# Fitting a helical minibinder to a calponin-homology domain

A tryptophan, one of a pair, sits among the phenylalanines and leucines of a largely helical site on the target, a calponin-homology (CH) domain-containing protein from Ecdysozoa. Lysine and arginine side chains border this nonpolar surface.

Target sequence: MATRTNIFKQMERVNSSTSPRVMNPNSIKEALLRWVQSRIKGYPNVNVTNFSSSWADGMAFCALIHRFAPDAFDFTRLDPKNRRQNFELAFRVAE

The starting binder has 71 residues and meets the site mainly through its second and third helices.

Starting sequence: MLEKIKELLKKKPKTEEEFYKLVDKAFDYAAEYLYEILNSGEEFDEEKEKELAIIIVISAAILLSYFYRNN

Backbone model:
């Protein structure tokens, strides 16, 4: 598996003019959003732009967990309309 | 962490808008977890990334039980 520079460490470098310290909540949540987007890059039918409505059909949850367990299921057979099934699958894989 | 998310979901959203607000709040807790890792001196390696992903997805399971009953 290819190793990538950690996106959060890059954001810390941008703040290097101050000592390592508390990022404000919005900066951390933005970093989390970018992290999620980076991990699920290339997954079809997934468009994460926020931490609310983008997750409503369950596809983003499935994409995220599939990224770390790619042999657990076939992401290409999922349907955004099957919200209940999508949530259930993602939970079953994550546990 | 998961305990805080479970407490949040006790509110049992009645509308899709309330659901969106709860999900957004759950990600606030996930961001706090990430902040703790970044400030702890621990490396944010692939294992920590897996833990973060698991926390996020398990949070959705609590929401799923609600939506099963009402959708």
């Amino acid at each position: 598996m290819a190793t990538r520079t950690n996106i959060f460490k890059q954001m810390e470098r941008v703040n290097s003019s101050t000592s390592p310290r508390v990022m404000n909540p919005n900066s951390i949540k933005e970093a989390l959003l970018r992290w999620v987007q980076s991990r699920i890059k290339g997954y079809p039918n997934v468009n994460v732009t926020n931490f609310s409505s983008s997750w409503a059909d369950g596809m983003a949850f499935c994409a995220l967990i599939h990224r770390f367990a790619p042999d657990a299921f076939d992401f290409t057979r999922l349907d955004p309309k099957n919200r209940r099934q999508n949530f259930e699958l993602a939970f079953r894989v994550a546990e | 962490m998961l305990e805080k998310i479970k407490e949040l979901l006790k509110k049992k959203p009645k509308t899709e808008e309330e659901f969106y607000k709860l999900v957004d709040k759950a990600f606030d807790y996930a961001a706090e977890y990430l902040y703790e890792i970044l400030n702890s001196g621990e490396e944010f390696d692939e294992e920590k990334e897996k833990e973060l992903a698991i926390i996020i997805v398990i949070s959705a399971a609590i929401l799923l039980s609600y939506f099963y009953r009402n959708n």

All structures and binding effects here come from computation, not from experiment. Each design adds mutations, always in the binder, to the working design, meaning the most favorable sequence up to that point, and is compared with it.

## The two contact helices

Design 1 combines D24E and F27E in helix 2. D24 forms a salt bridge and a backbone hydrogen bond with target K29, while F27 rests on target F51 and W55. The modelled interaction gets weaker, and the starting sequence stays. Neither glutamate holds a lasting contact. A carboxylate is probably a poor substitute for a ring on this aromatic patch, although the lost salt bridge may also matter.

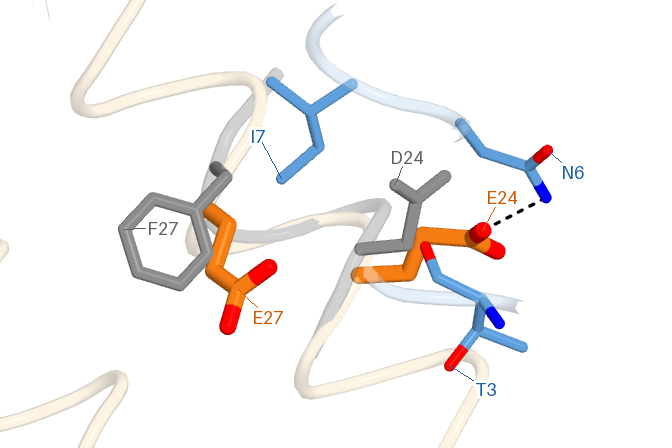
D24E and F27E with target T3, N6 and I7, the old binder overlaid on the new pose; in close-ups, old side chains are gray, new ones orange and target residues blue. In every panel, a dashed line is a polar contact in that particular model; the discussion ignores those that don't recur across predictions.

Design 2 makes I54K and A61L in helix 3, where I54 grazes target I65 and A94 and A61 touches target F91. The modelled interface improves, and this becomes the working design. K54 remains peripheral, whereas L61 reaches target F87, A90 and F91. Leucine plausibly fills nonpolar space that alanine leaves empty, though the two mutations are not tested separately.

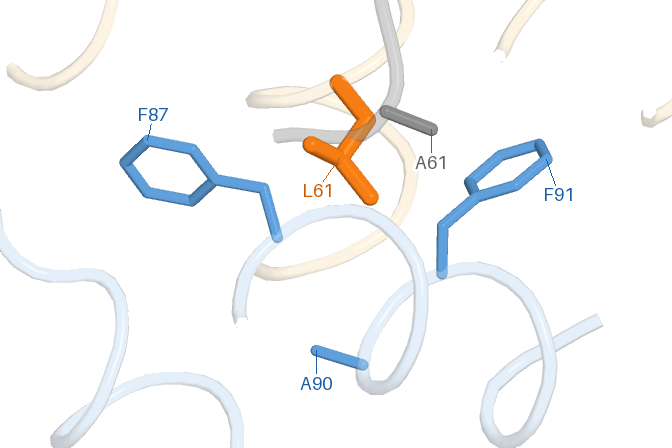
A61L with target F87, A90 and F91.

Design 3 pairs F27L with L61Y. In the working design, F27 contacts target L32, F51 and W55, and L61 lies against target F87, A90 and F91. The pair is predicted to destabilize the complex and is dropped. L27 retains only target F51, and Y61 trades target A90 for E88. Too little coverage at 27 or too much bulk at 61 could be responsible.

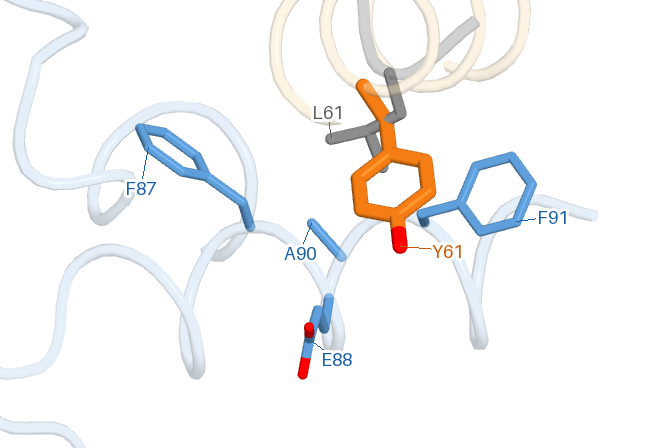
L61Y with target F87, E88, A90 and F91.

## The edges of the site

Design 4 tests E49I alone. E49 in helix 3 hydrogen-bonds to target W35, lies against that ring and target F68, and forms a salt bridge with target R39. The mutation is predicted to be very harmful and is discarded. The binder's placement becomes too uncertain to assign contacts. Isoleucine cannot hydrogen-bond through its side chain, which suggests that this position needs a polar group.

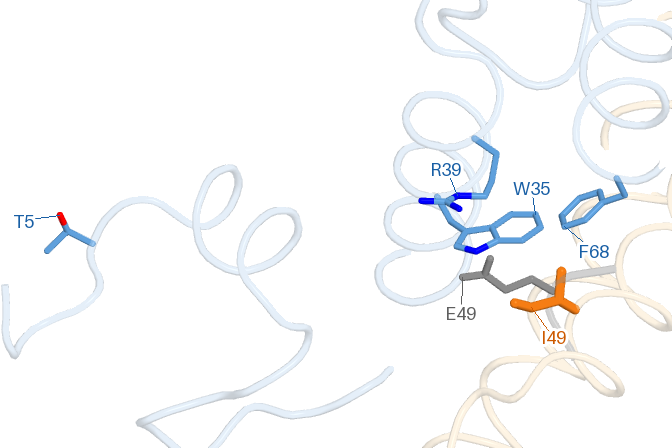
E49I with target T5, W35, R39 and F68.

Design 5 introduces L2E near the binder's N-terminus, where the leucine only brushes target F91. The modelled interaction is essentially unchanged, so the working design stands. E2 has no persistent partner, and contacts along helix 3 are both gained and lost. The position appears too peripheral to matter much.

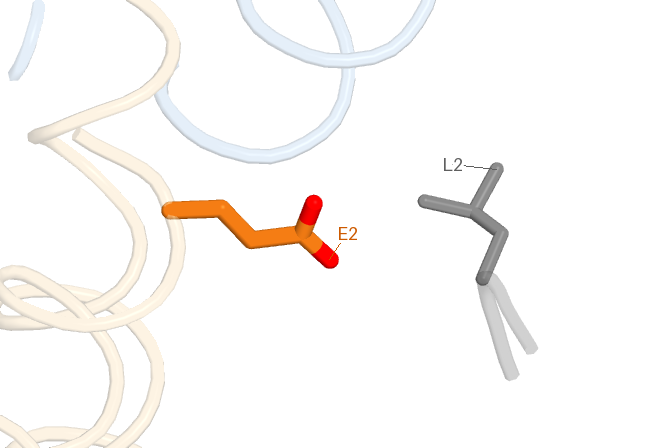
L2E with the old binder overlaid on the new pose and no target residue near enough to draw.

Design 6 carries I5W in helix 1 and I58W in helix 3. Both isoleucines touch target F91, and I58 also meets target A94. The pair is predicted to be harmless but brings no gain, and is not kept. W5 makes no stable contact and W58 touches only target F91, so the extra bulk apparently finds no more surface to cover.

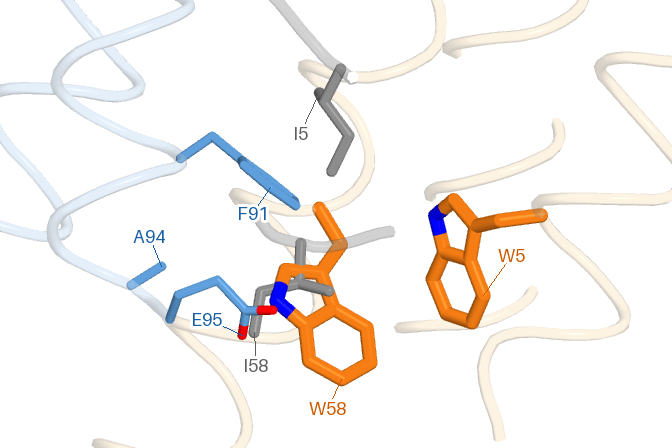
I5W and I58W with target F91, A94 and E95.

## The surfaces around target K29 and F87

Design 7 joins F27V to Y68Q. F27 covers target L32, F51 and W55, while Y68 in helix 3 skims target R84. The modelled interface deteriorates, and both mutations are set aside. Q68 settles against target R84, but V27 merely grazes target K29. Valine is nonpolar yet probably too short to reach the aromatic patch.

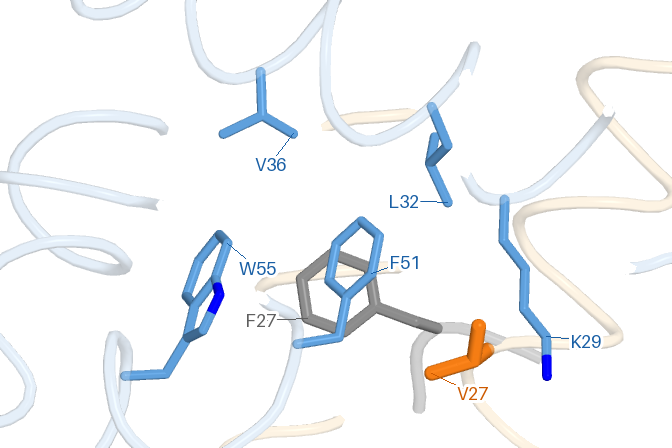
F27V with target K29, L32, V36, F51 and W55.

Design 8 makes D28E and K50N. D28 in helix 2 forms a salt bridge with target K29, and K50 in helix 3 lies along target F68. The modelled interaction gets much weaker, and neither is retained. E28 touches target K29 without the salt bridge, N50 still meets target F68, and binder V57 and I58 lose some nonpolar contact. These modest shifts do not readily explain so large an effect.

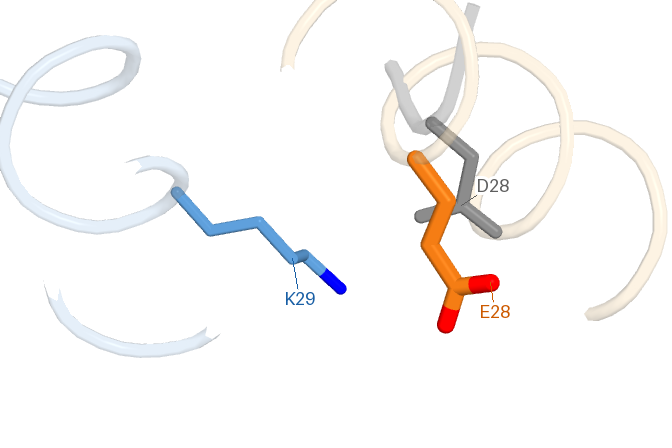
D28E with target K29.

Design 9 combines Y20N with F44D. Y20 in helix 2 lies over target S52 and S53, and F44, in the loop before helix 3, touches target F8. The mutations are predicted to destabilize the complex severely and are abandoned. N20 keeps only target S52, and D44 hydrogen-bonds to target N6. That bond seemingly cannot compensate for removing two broad rings, whose separate contributions are unresolved.

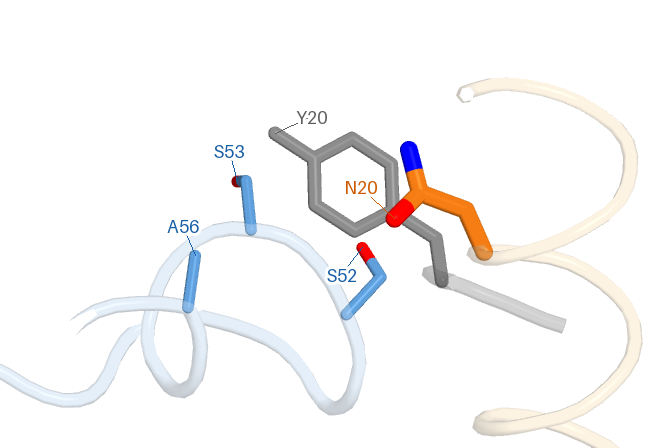
Y20N with target S52, S53 and A56.

Design 10 applies L61V and Y68T. L61 contacts target F87, A90 and F91, and Y68 is at the fringe of target R84. The modelled interface holds about level, leaving the working design in place. V61 gives up target A90 but keeps both phenylalanines, while T68 rests on target R84 with a backbone hydrogen bond. Either valine suffices at 61, or a small loss and gain cancel.

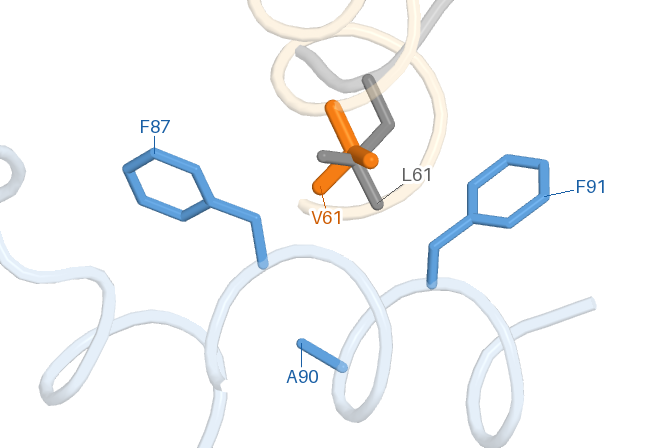
L61V with target F87, A90 and F91.

## The face around target W35

Design 11 pairs L2Y with E49Q. L2 brushes target F91, while E49 engages target W35, F68 and R39. The pair is predicted to be helpful and enters the working design. Y2 has no consistent contact. Q49 loses the salt bridge to target R39 but keeps the hydrogen bond to W35 and the contact with F68. Taken with E49I, this suggests that hydrogen bonding matters more here than charge, although a contribution from Y2 cannot be excluded.

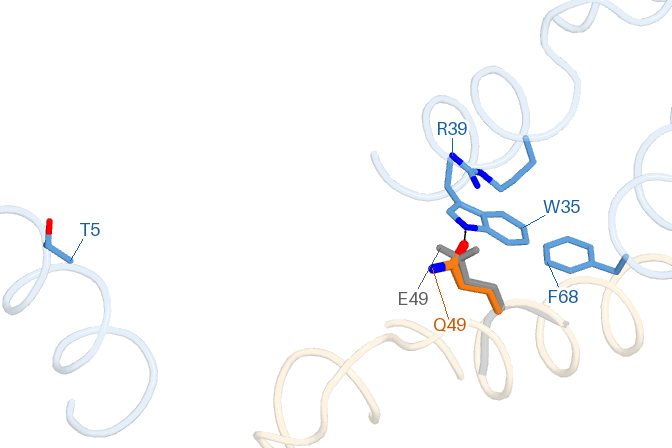
E49Q with target T5, W35, R39 and F68.

Design 12 introduces Y33E and L52F. Y33 in helix 2 has no regular target partner, and L52 in helix 3 sits against target L32 and W35. Little changes in the modelled interaction, and the pair is not adopted. E33 also stays clear of the target, while F52 meets the same residues as leucine. Either nonpolar side chain seems adequate at 52.

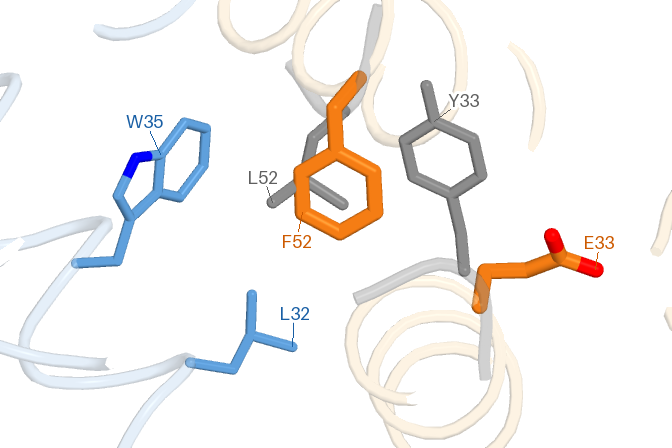
L52F and Y33E with target L32 and W35.

## The central aromatic surface

Design 13 makes Y20D and F27R. Y20 spans target S52, S53 and A56, and F27 rests on target F51 and W55. The modelled interface deteriorates sharply, so the working design is unchanged. D20 hardly reaches target S52. R27 keeps target F51 but loses W55 and brings positive charge close to target K29, whose salt bridge with binder D24 disappears. Repulsion probably compounds the loss of ring contacts.

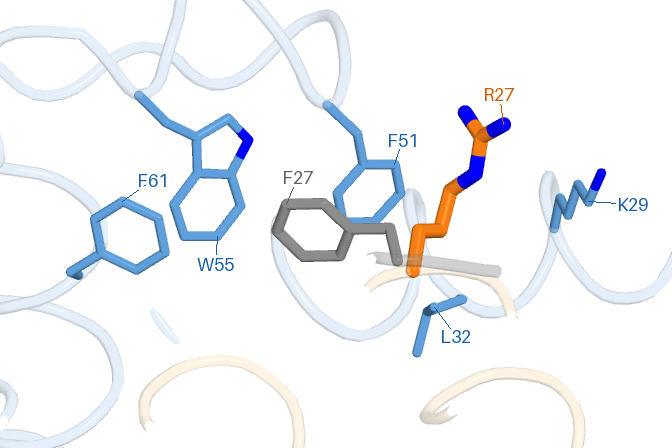
F27R with target K29, L32, F51, W55 and F61.

Design 14 combines Y20G with V57L. Y20 covers target S52, S53 and A56, while V57 in helix 3 contacts target F61, A90 and A94. This combination is predicted to be harmful and is left behind. G20 makes only glancing contact with target F51 and S52. L57 exchanges target A90 for I65, and binder I58 and L61 lose contact with target A94 and F87, respectively. Both the missing ring and crowding at 57 are plausible causes.

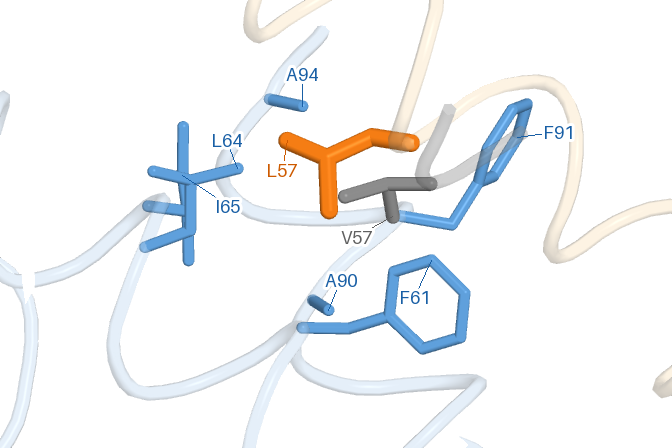
V57L with target F61, L64, I65, A90, F91 and A94.

Design 15 carries F44E and A53I. F44 now leans on target W35, and A53 in helix 3 fits against target L64 and F68. The modelled interaction gets weaker, and the pair is rejected. E44 only skims target R39. I53 additionally reaches target W35 and I65, but the binder shifts and its Q49 loses the hydrogen bond to W35. Isoleucine may wedge the surfaces apart, though losing the ring at 44 could also contribute.

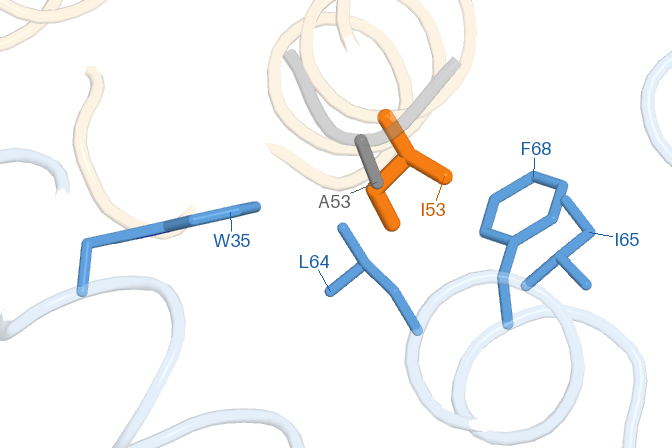
A53I with target W35, L64, I65 and F68.

Design 16 tests F27Y alone, adding a hydroxyl to the ring that contacts target F51 and W55. The mutation is predicted to destabilize the complex, so phenylalanine remains. Y27 holds target F51 but loses W55. The hydroxyl probably fits poorly in this nonpolar recess, consistent with every other replacement at 27 also losing target W55.

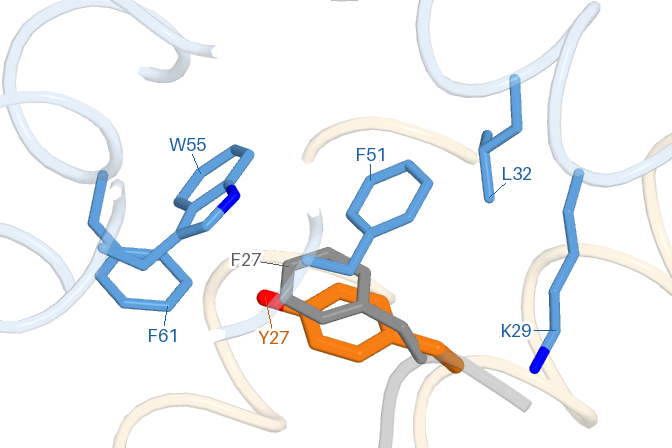
F27Y with target K29, L32, F51, W55 and F61.

## The flanks of helices 2 and 3

Design 17 makes I58K and S65M in helix 3. I58 touches target F91 and A94, whereas S65 has no lasting contact. The modelled interaction gets stronger, and both mutations are carried forward. K58 only grazes target A94, but M65 extends across target F87, E88 and F91, and binder L64 gains target W55. Flexible, nonpolar methionine is the likelier source of the gain, though it is not tested alone.

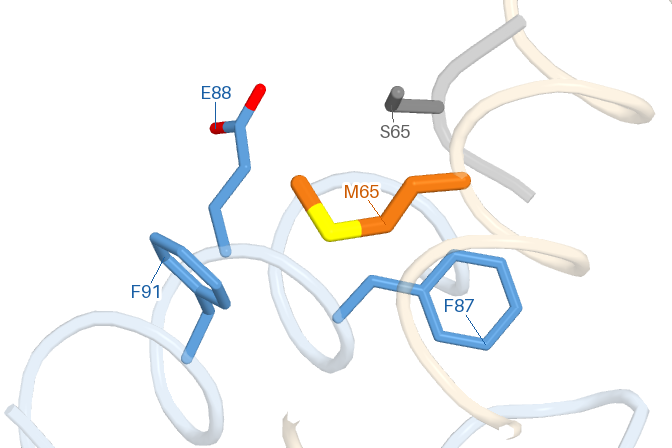
S65M with target F87, E88 and F91.

Design 18 joins A31F in helix 2 to E46I in helix 3. A31 touches target K29, while E46 forms a salt bridge with target R67 and contacts target F68. The modelled interface improves greatly, making this the working design. F31 reaches target I28, K29, L32 and F51, and I46 keeps target F68 without the salt bridge. Target K29 also loses its salt bridge with binder D28 and its backbone hydrogen bond with binder D24. New nonpolar burial plausibly outweighs these losses, although the credit cannot be divided between the mutations.

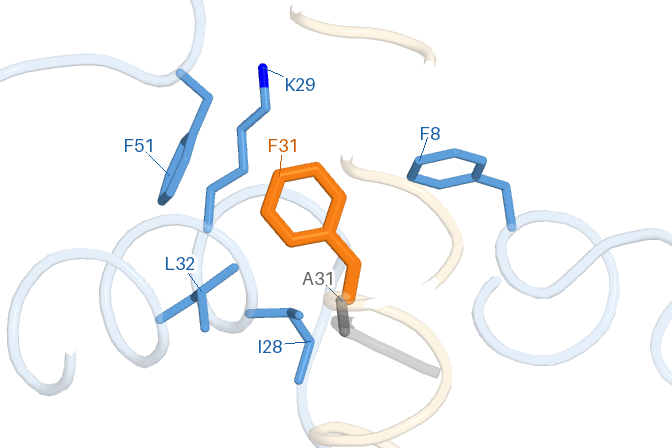
A31F with target F8, I28, K29, L32 and F51.

Design 19 introduces L64F alone, at a helix 3 position contacting target W55, F61 and F87. The mutation is predicted to stabilize the complex and is kept. F64 preserves those contacts and adds target A56. The broader ring probably fills the space among the target's aromatic residues more completely.

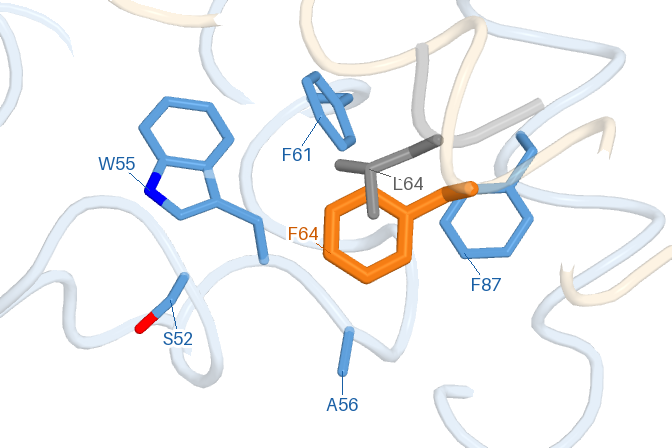
L64F with target S52, W55, A56, F61 and F87.

## What the predictions favor at this site

Design 19 is the best overall, with a confidently modelled interface and a predicted interaction much stronger than at the start. It carries L2Y, A31F, E46I, E49Q, I54K, I58K, A61L, L64F and S65M.

Final sequence: MYEKIKELLKKKPKTEEEFYKLVDKAFDYAFEYLYEILNSGEEFDIEKQKELAKIIVKSALILFMYFYRNN

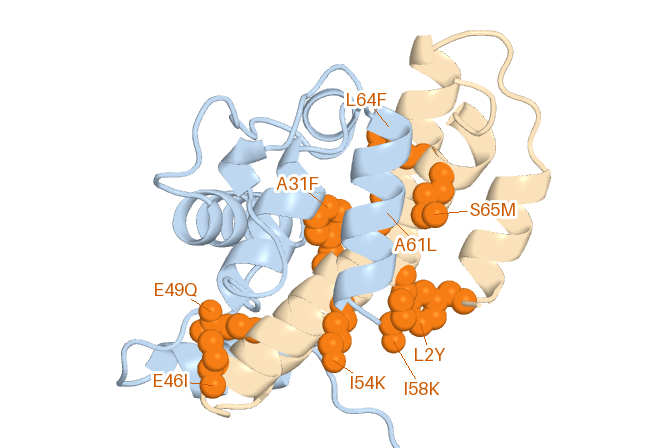
The whole final complex, with the target pale blue, the binder pale orange and side chains that differ from the start shown as orange spheres.

The predictions favor broad nonpolar coverage, with phenylalanine at binder positions 27, 31 and 64 over the target surface running from I28 and L32 through F51 and W55 to F61 and F87. Target F87 and F91 appear to suit leucine or valine at binder 61 and methionine at 65. Binder 49 favors a hydrogen-bonding side chain, such as glutamine, beside target W35, with no need for a charge. Rings at binder 20 and 44, small residues at 53 and 57, and the salt bridge from binder D24 to target K29 seem worth retaining, although that evidence comes from paired mutations.

The predictions argue against isoleucine at binder 49 and against smaller, charged or hydroxyl-bearing replacements at 27, particularly positive charge near target K29. Added bulk appears useful where it fills nonpolar space at the interface, and offers little at peripheral positions such as binder 5 and 58.